# Side-chain changes in a nanobody against a DUF2969 protein

The starting design was a 120-residue nanobody modelled against the strands and loops of a DUF2969 domain-containing protein from Lactobacillaceae.

Target sequence: MLKITYLDGGIEKTKEYKNGDQFVAIQQLEVPDFEDYVKIVRVTEDNQELSLKDSTMYGLYNYLINK

Starting nanobody: EVQLLESGGGEVQPGGSLRLSCAASGFSLSGYSMSWYRQAPGKQREWVSEIDRSGFIDYAESVKGRFTISRDNAKNTLYLQMSSLRAEDTAVYYCAKDDDGTTGGDLKHWGQGTLVTVKP

Modelled complex:
Amino acid sequence: MLKITYLDGGIEKTKEYKNGDQFVAIQQLEVPDFEDYVKIVRVTEDNQELSLKDSTMYGLYNYLINK
Amino acid sequence: EVQLLESGGGEVQPGGSLRLSCAASGFSLSGYSMSWYRQAPGKQREWVSEIDRSGFIDYAESVKGRFTISRDNAKNTLYLQMSSLRAEDTAVYYCAKDDDGTTGGDLKHWGQGTLVTVKP
């Protein structure tokens, strides 16, 4: 399970995905769930917190496609 | 025109339950991410729950296990079932429609809110 805590207009919100592959697939759609610049407060994959170089949705996307 | 009308707020004792409704008009709510937010007096507005356009549901940690978001597409209505209510749940509750297809954008439509008061 991928769990993302992110900022929407300065307000923390959470979105869960079945796994990283689901997130990647959705972000490849013509209308993805998130714009690239959306800031991430924290993200866990199977309850393990990920350490991102770039704490944005784009940074998470790149992390997942390169692992 | 897009309109959202919340109802079902009221006064309730701690541990009680309440169901909020958000009647939508001018669009089909099943095609959009729909959310509940709340704002207590003197505090910043906070996110409570969301059901996205694919039907997936997310909750703020403070309400997880106590609140349930749902929708009835035939009635074009969003619901928030609240149980195990606490004093800190006292707030004006708002439903919101994300106007674009992505989360994190600025454009939303808001209802006028319904007041929930949790008092002993």
């Amino acid at each position: 399970m991928l769990k993302i805590t992110y900022l929407d207009g300065g307000i923390e919100k959470t979105k869960e995905y079945k796994n990283g592959d689901q997130f990647v697939a959705i972000q490849q759609l013509e209308v993805p769930d998130f714009e690239d610049y959306v800031k991430i407060v924290r993200v866990t994959e199977d309850n393990q917190e990920l350490s991102l170089k770039d704490s944005t949705m784009y940074g998470l996307y790149n992390y997942l496609i390169n692992k | 025109e897009v309109q959202l009308l919340e109802s079902g707020g009221g006064e309730v004792q701690p541990g009680g339950s309440l169901r909020l409704s958000c009647a939508a008009s001018g669009f089909s709510l099943s095609g959009y991410s729909m959310s509940w937010y709340r704002q207590a007096p003197g505090k910043q507005r906070e996110w409570v729950s969301e059901i996205d356009r694919s039907g997936f549901i997310d909750y703020a940690e403070s309400v997880k296990g106590r609140f349930t978001i749902s929708r009835d597409n035939a009635k074009n209505t969003l619901y928030l079932q609240m149980s195990s209510l606490r004093a800190e749940d006292t707030a004006v509750y708002y439903c919101a429609k994300d106007d674009d297809g992505t989360t994190g954008g600025d454009l939303k439509h808001w209802g006028q809110g319904t007041l929930v008061t949790v008092k002993p």

All structures and binding outcomes described here were computed, not measured. Residues are numbered sequentially along each chain, without an antibody numbering scheme.

The binder's framework residues Tyr37 and Trp47 lay against target Ile11, Lys13 and Thr14, while its Glu61 and Lys64 paired with target Lys3 and Glu16. In CDR2, Glu50 formed a salt bridge with target Lys13, and Asp52 and Asp58 both paired with target Lys15. In CDR3, Thr103 rested on target Tyr6 and Phe34, and Lys108 paired with target Asp8. Each trial changed the best design so far, called the parent.

## Trial 1: D58N

Binder Asp58 lay against target Thr14 and Lys15, pairing with the lysine and hydrogen-bonding to the backbone of Glu16. The D58N variant showed better predicted binding and became the parent.

Asn58 kept the packing and hydrogen bond, and binder Thr102 gained contacts with target Pro32, Phe34 and Glu35. Removing a negative charge beside target Glu16 probably outweighed losing the salt bridge.

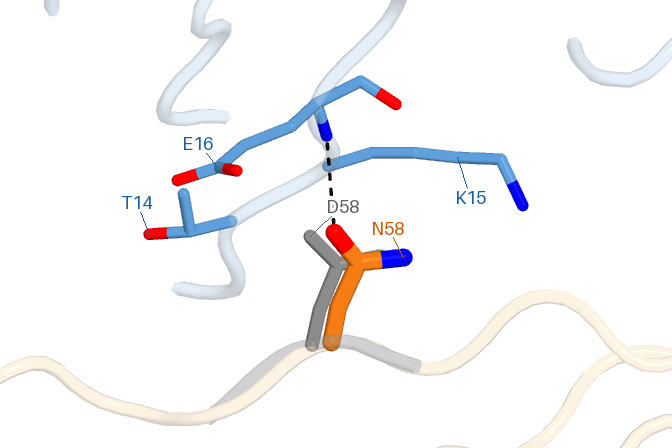
D58N beside target Thr14, Lys15 and Glu16, with the old side chain gray, the new one orange and target residues blue. Only one of the repeated predictions is pictured each time, with dashes for its possible hydrogen bonds; the discussion ignores those that don't recur across predictions.

## Trial 2: N58G, Y59H and K108R

Binder Asn58 contacted target Thr14 through Glu16, binder Tyr59 grazed Thr14, and binder Lys108 paired with target Asp8. Together, these changes were predicted to impair binding severely.

No reliable complex emerged. Glycine would remove the side-chain packing at position 58, but its effect could not be separated from the others.

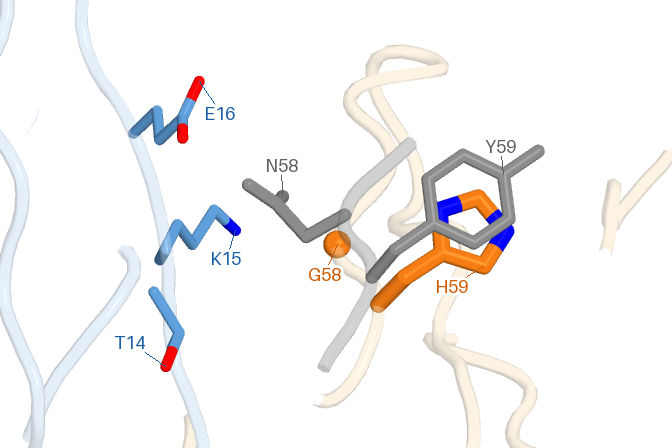
N58G and Y59H beside target Thr14, Lys15 and Glu16.

## Trial 3: N58F, T102I and T103S

Besides Asn58, this trial changed binder Thr102, which touched target Pro32, Phe34 and Glu35, and binder Thr103, which rested on target Tyr6, Asp8 and Phe34. The variant was predicted to bind far less tightly than the parent.

It could not be placed with confidence, possibly because two contact patches were disturbed at once.

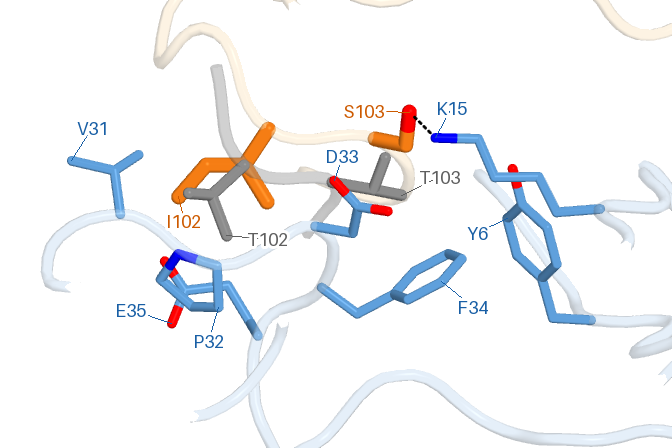
T102I and T103S with target Tyr6, Lys15 and the Val31 to Glu35 loop.

## Trial 4: E50T

Binder Glu50 formed a salt bridge with target Lys13. The E50T variant showed much poorer predicted binding.

No dependable binding arrangement remained. Threonine is short and neutral, so this single change suggested that the charge pairing with Lys13 anchored the interface.

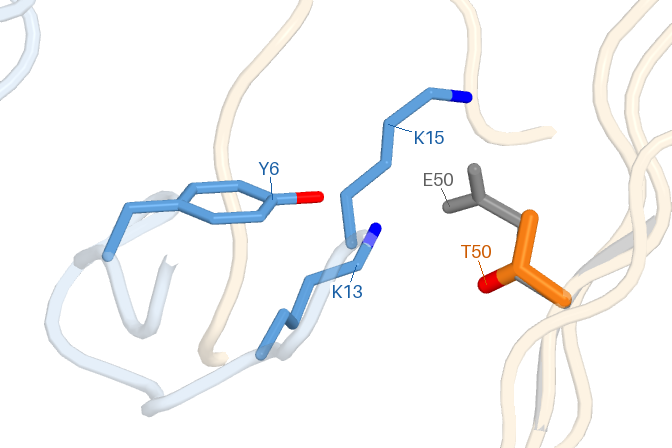
E50T laid onto the parent's pose, with target Tyr6, Lys13 and Lys15.

## Trial 5: E50D, D52E and G104S

Binder Glu50 and Asp52 paired with target Lys13 and Lys15, and the backbone of binder Gly104 hydrogen-bonded to target Tyr37. When introduced into this binder, the changes greatly impaired predicted binding.

The binder's placement became uncertain. Both acids kept their charge, so their reach may have mattered, although the serine could also have been responsible.

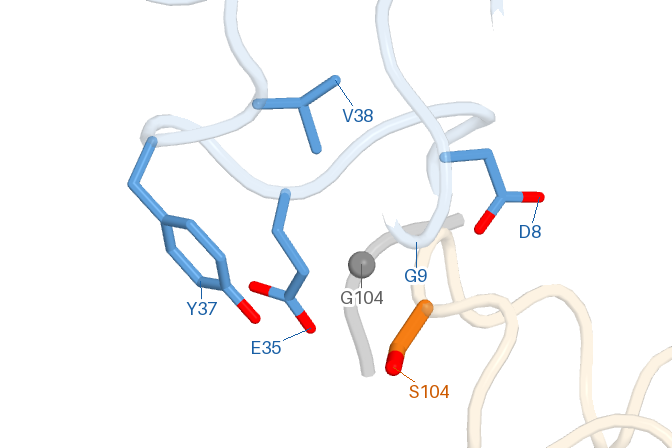
G104S laid onto the parent's pose, near target Asp8, Gly9, Glu35, Tyr37 and Val38.

## Trial 6: D98E, G101S and T102V

In the binder, Asp98 sat near target Asp8, Gly101 brushed target Val31 through Asp33, and Thr102 hydrogen-bonded to the backbone of target Pro32. The variant was predicted to bind more tightly than the parent, and all three changes were carried forward.

Glu98 paired with target Lys13, and Ser101 took over the bond to Pro32. Val102 largely assumed the role of binder Thr103, packing against target Tyr6, Asp8, Phe34 and Val38 and making backbone hydrogen bonds with Asp33 and Glu35. Valine plausibly suited this mostly nonpolar patch, though no change was tested alone.

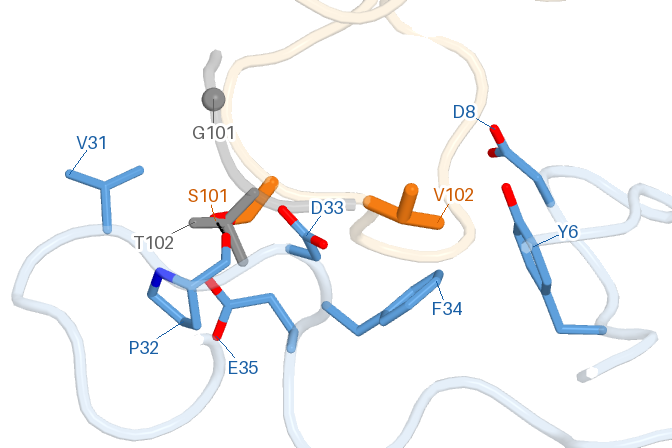
T102V and G101S, with the old binder laid onto the new pose, beside target Tyr6, Asp8 and Val31 to Glu35.

## Trial 7: L29I

Binder Leu29, in CDR1, had no consistent contact with the target. The L29I variant showed essentially unchanged predicted binding, and the parent was retained.

Ile29 made no steady contact either, which probably explained why the exchange mattered so little.

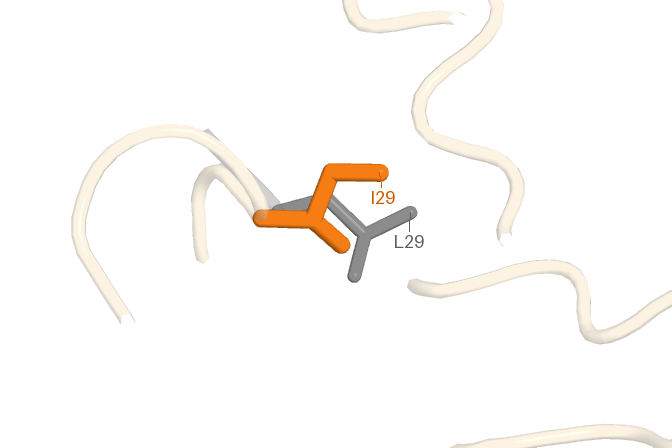
L29I, with no target residue near enough to draw.

## Trial 8: V102D and G104N

Binder Val102 covered the patch around target Tyr6 and Phe34, and binder Gly104 shared a backbone hydrogen bond with target Gly9. Introducing the pair was predicted to weaken binding greatly.

Asp102 lost steady contact, Asn104 only grazed Gly9, and binder Ser101 lost its bond to target Pro32. A carboxylate was probably unwelcome among aromatic and acidic residues, though the asparagine may have contributed.

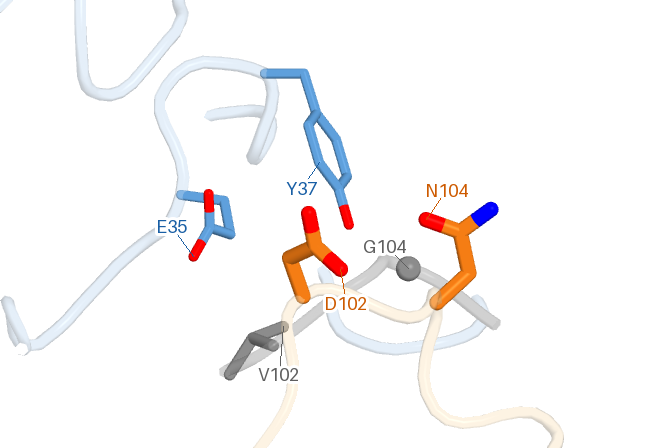
V102D and G104N, with the old binder laid onto the new pose, near target Glu35 and Tyr37.

## Trial 9: D106S

Binder Asp106 made only glancing contact with target Gly9. The modelled complex with the D106S variant was less tight than that of the parent.

Ser106 had no stable contact, binder Ser101 lost its bond to target Pro32, and binder Thr103 replaced Val102 against target Tyr6 and Asp8. The aspartate may therefore have helped to position CDR3.

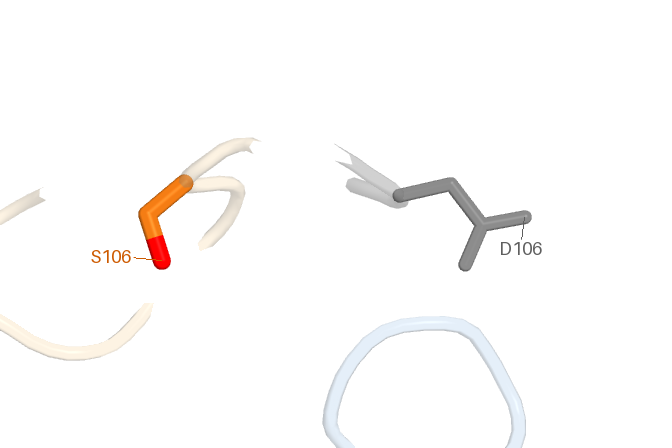
D106S, with the old binder laid onto the new pose and no target residue near enough to draw.

## Trial 10: N58F, E98P and G104S

In the binder, Asn58 lay along target Thr14 through Glu16, Glu98 paired with target Lys13, and Gly104 bonded to target Gly9. The variant showed far poorer computed binding.

No trustworthy complex was obtained. Proline would remove a salt bridge and constrain the CDR3 backbone, one possible cause among the three changes.

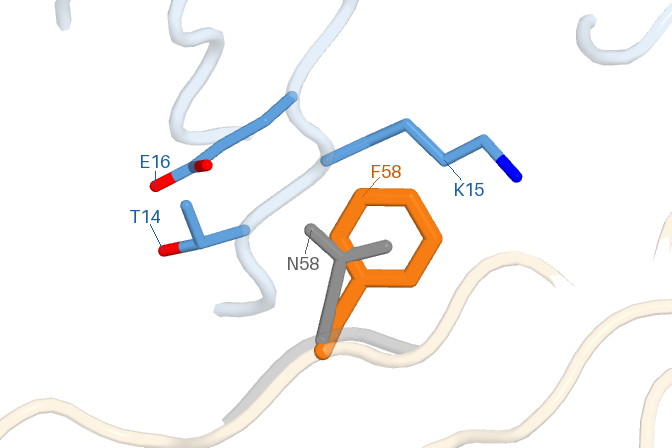
N58F laid onto the parent's pose, beside target Thr14, Lys15 and Glu16.

## Trial 11: N58F, S101T and V102I

Binder Asn58 and Ser101 hydrogen-bonded to the target backbone at Glu16 and Pro32, respectively, while binder Val102 occupied the aromatic patch. When introduced together, these changes impaired predicted binding.

Phe58 lay against target Lys15 and Glu16 without the hydrogen bond, and Ile102 lacked valine's contact with target Val38. Thr101 kept its bond and added packing, and binder Glu50 gained a salt bridge to target Lys15, but the losses apparently counted for more.

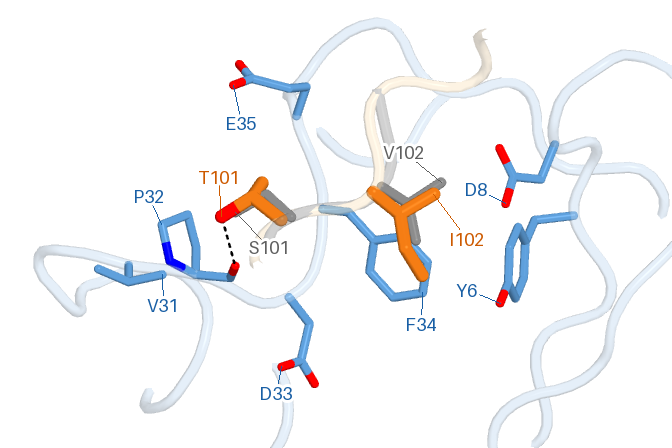
V102I and S101T beside target Tyr6, Asp8 and Val31 to Glu35.

## Trial 12: S35R, R53T and F56E

Binder Ser35 and Arg53 lightly touched target Lys13 and Val31, respectively, and binder Phe56 had no regular partner. The variant was expected to bind much less tightly than the parent.

Its position on the target was unresolved. A bulky, positive arginine beside target Lys13 may have been disruptive, but that change was not isolated.

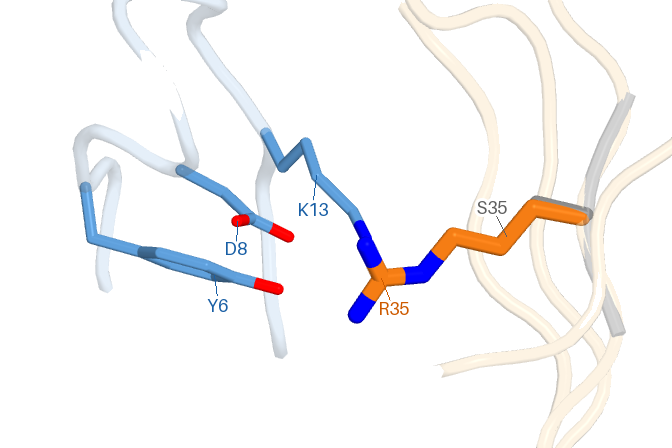
S35R laid onto the parent's pose, near target Tyr6, Asp8 and Lys13.

## Trial 13: E98D and K108N

Binder Glu98 paired with target Lys13, and binder Lys108 with target Asp8. The double variant showed much poorer predicted binding.

Asp98 still reached Lys13, whereas Asn108 made no lasting contact. Loss of the salt bridge to Asp8 was thus the likelier cause, although the shorter acid could not be excluded.

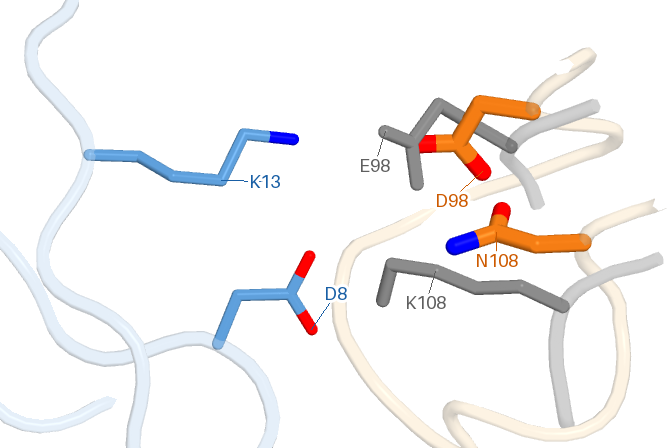
E98D and K108N with target Asp8 and Lys13.

## Trial 14: D52W, F56H and N58K

Binder Asp52 and Asn58 both contacted target Lys15, while binder Phe56 made no steady contact. In this binder, the three changes were predicted to impair binding severely.

No convincing complex formed. Removing an acid and adding a lysine probably made the surface around target Lys15 unfavorable.

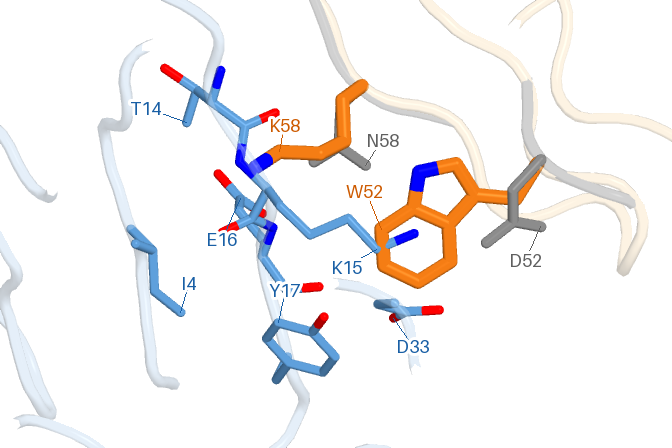
D52W and N58K laid onto the parent's pose, near target Thr14, Lys15, Glu16 and Asp33.

## Trial 15: L107D

Binder Leu107, in CDR3, had no persistent target contact. The L107D variant was predicted to bind about as tightly as the parent and was not carried forward.

Asp107 also found no partner, suggesting that even a new charge could be tolerated outside the contact surface.

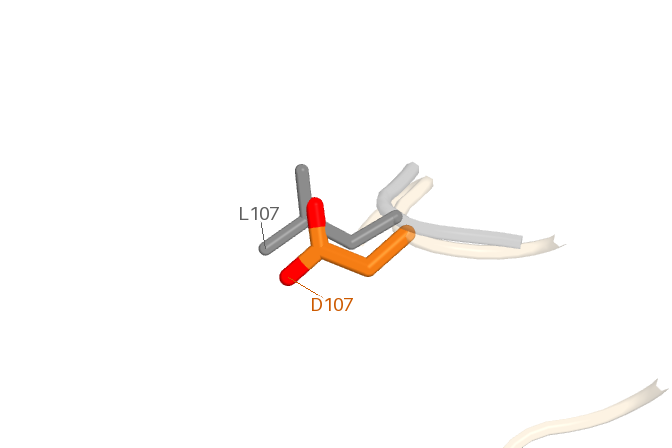
L107D, with no target residue within drawing range.

## Trial 16: S54N and G104L

Binder Ser54 had no steady partner, and binder Gly104 shared a backbone hydrogen bond with target Gly9. The variant showed better predicted binding and became the parent.

Leu104 exchanged that bond for packing against target Tyr37. Asn54 made no consistent contact, but its neighbor Arg53 gained a salt bridge with target Asp33 and hydrogen bonds to the backbone of Val31 and Pro32. Either the nonpolar packing or the newly engaged arginine could have supplied the gain.

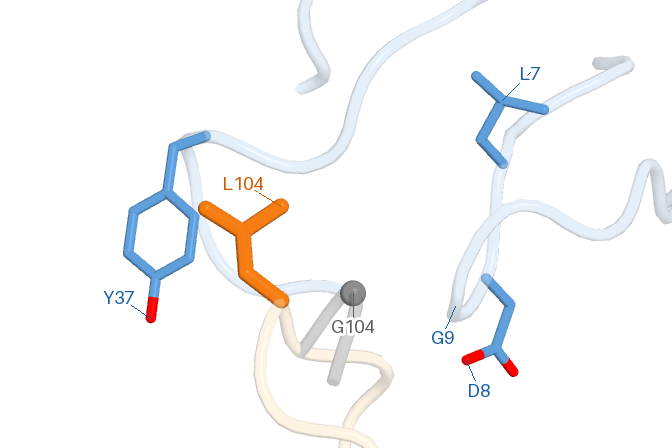
G104L with target Leu7, Asp8, Gly9 and Tyr37.

## Trial 17: R53M

Binder Arg53 now held target Val31, Pro32 and Asp33. When introduced into this binder, R53M greatly impaired predicted binding.

Met53 lost these contacts, and binder Ser101 and Val102 lost their hydrogen bonds to the same target loop. Arginine's charged, hydrogen-bonding tip, which methionine lacks, apparently steadied this whole region.

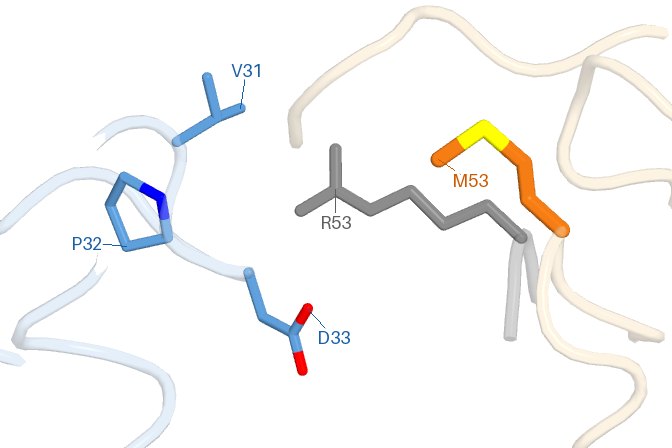
R53M beside target Val31, Pro32 and Asp33.

## Trial 18: N58R

Binder Asn58 still rested on target Thr14 and Lys15 and bonded to the Glu16 backbone. The N58R variant was predicted to bind far less tightly than the parent.

It had no well-defined position on the target. A long, positive side chain probably crowded the site and repelled Lys15.

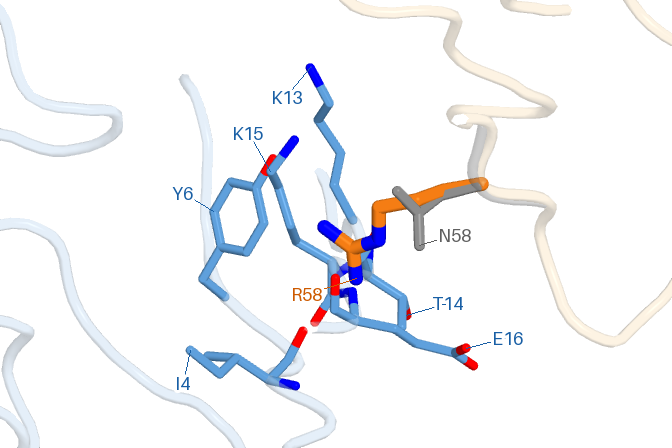
N58R laid onto the parent's pose, near target Ile4, Tyr6 and Lys13 to Glu16.

## The final design

The best design came from trial 16 and carried S54N, D58N, D98E, G101S, T102V and G104L. It was predicted to bind far better than the starting design, with moderate confidence in the modelled interface.

Final sequence: EVQLLESGGGEVQPGGSLRLSCAASGFSLSGYSMSWYRQAPGKQREWVSEIDRNGFINYAESVKGRFTISRDNAKNTLYLQMSSLRAEDTAVYYCAKEDDSVTLGDLKHWGQGTLVTVKP

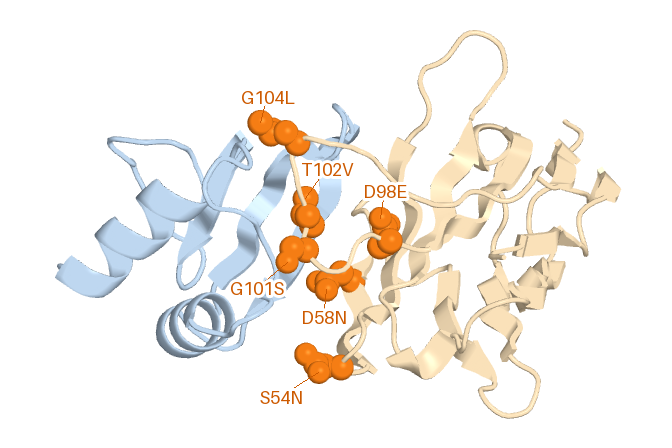
The final complex, with the target pale blue, the binder pale orange and side chains that differ from the start as orange spheres.

## What the target wants from a binder

The predictions favored complementary charges: binder Glu50 and Glu98 for target Lys13, binder Asp52 for target Lys15, binder Lys108 for target Asp8, and binder Arg53 for target Asp33 and the adjoining backbone. Single changes supported Glu50 and Arg53 most directly. At binder position 58, neutral, hydrogen-bonding asparagine was preferred to aspartate or arginine. The framework contacts, including binder Tyr37 and Trp47, persisted but were never varied.

In CDR3, the favored combination was a small hydrogen-bonding serine at 101, valine at 102 against target Tyr6, Phe34 and Val38, and leucine at 104 against target Tyr37, although each arrived with other changes. The predictions argued against removing the charges at binder positions 50 and 53, placing positive residues beside the target's lysines, or putting an acid on its aromatic patch. They also favored keeping binder Asp106, which seemed to support the loop while scarcely touching the target.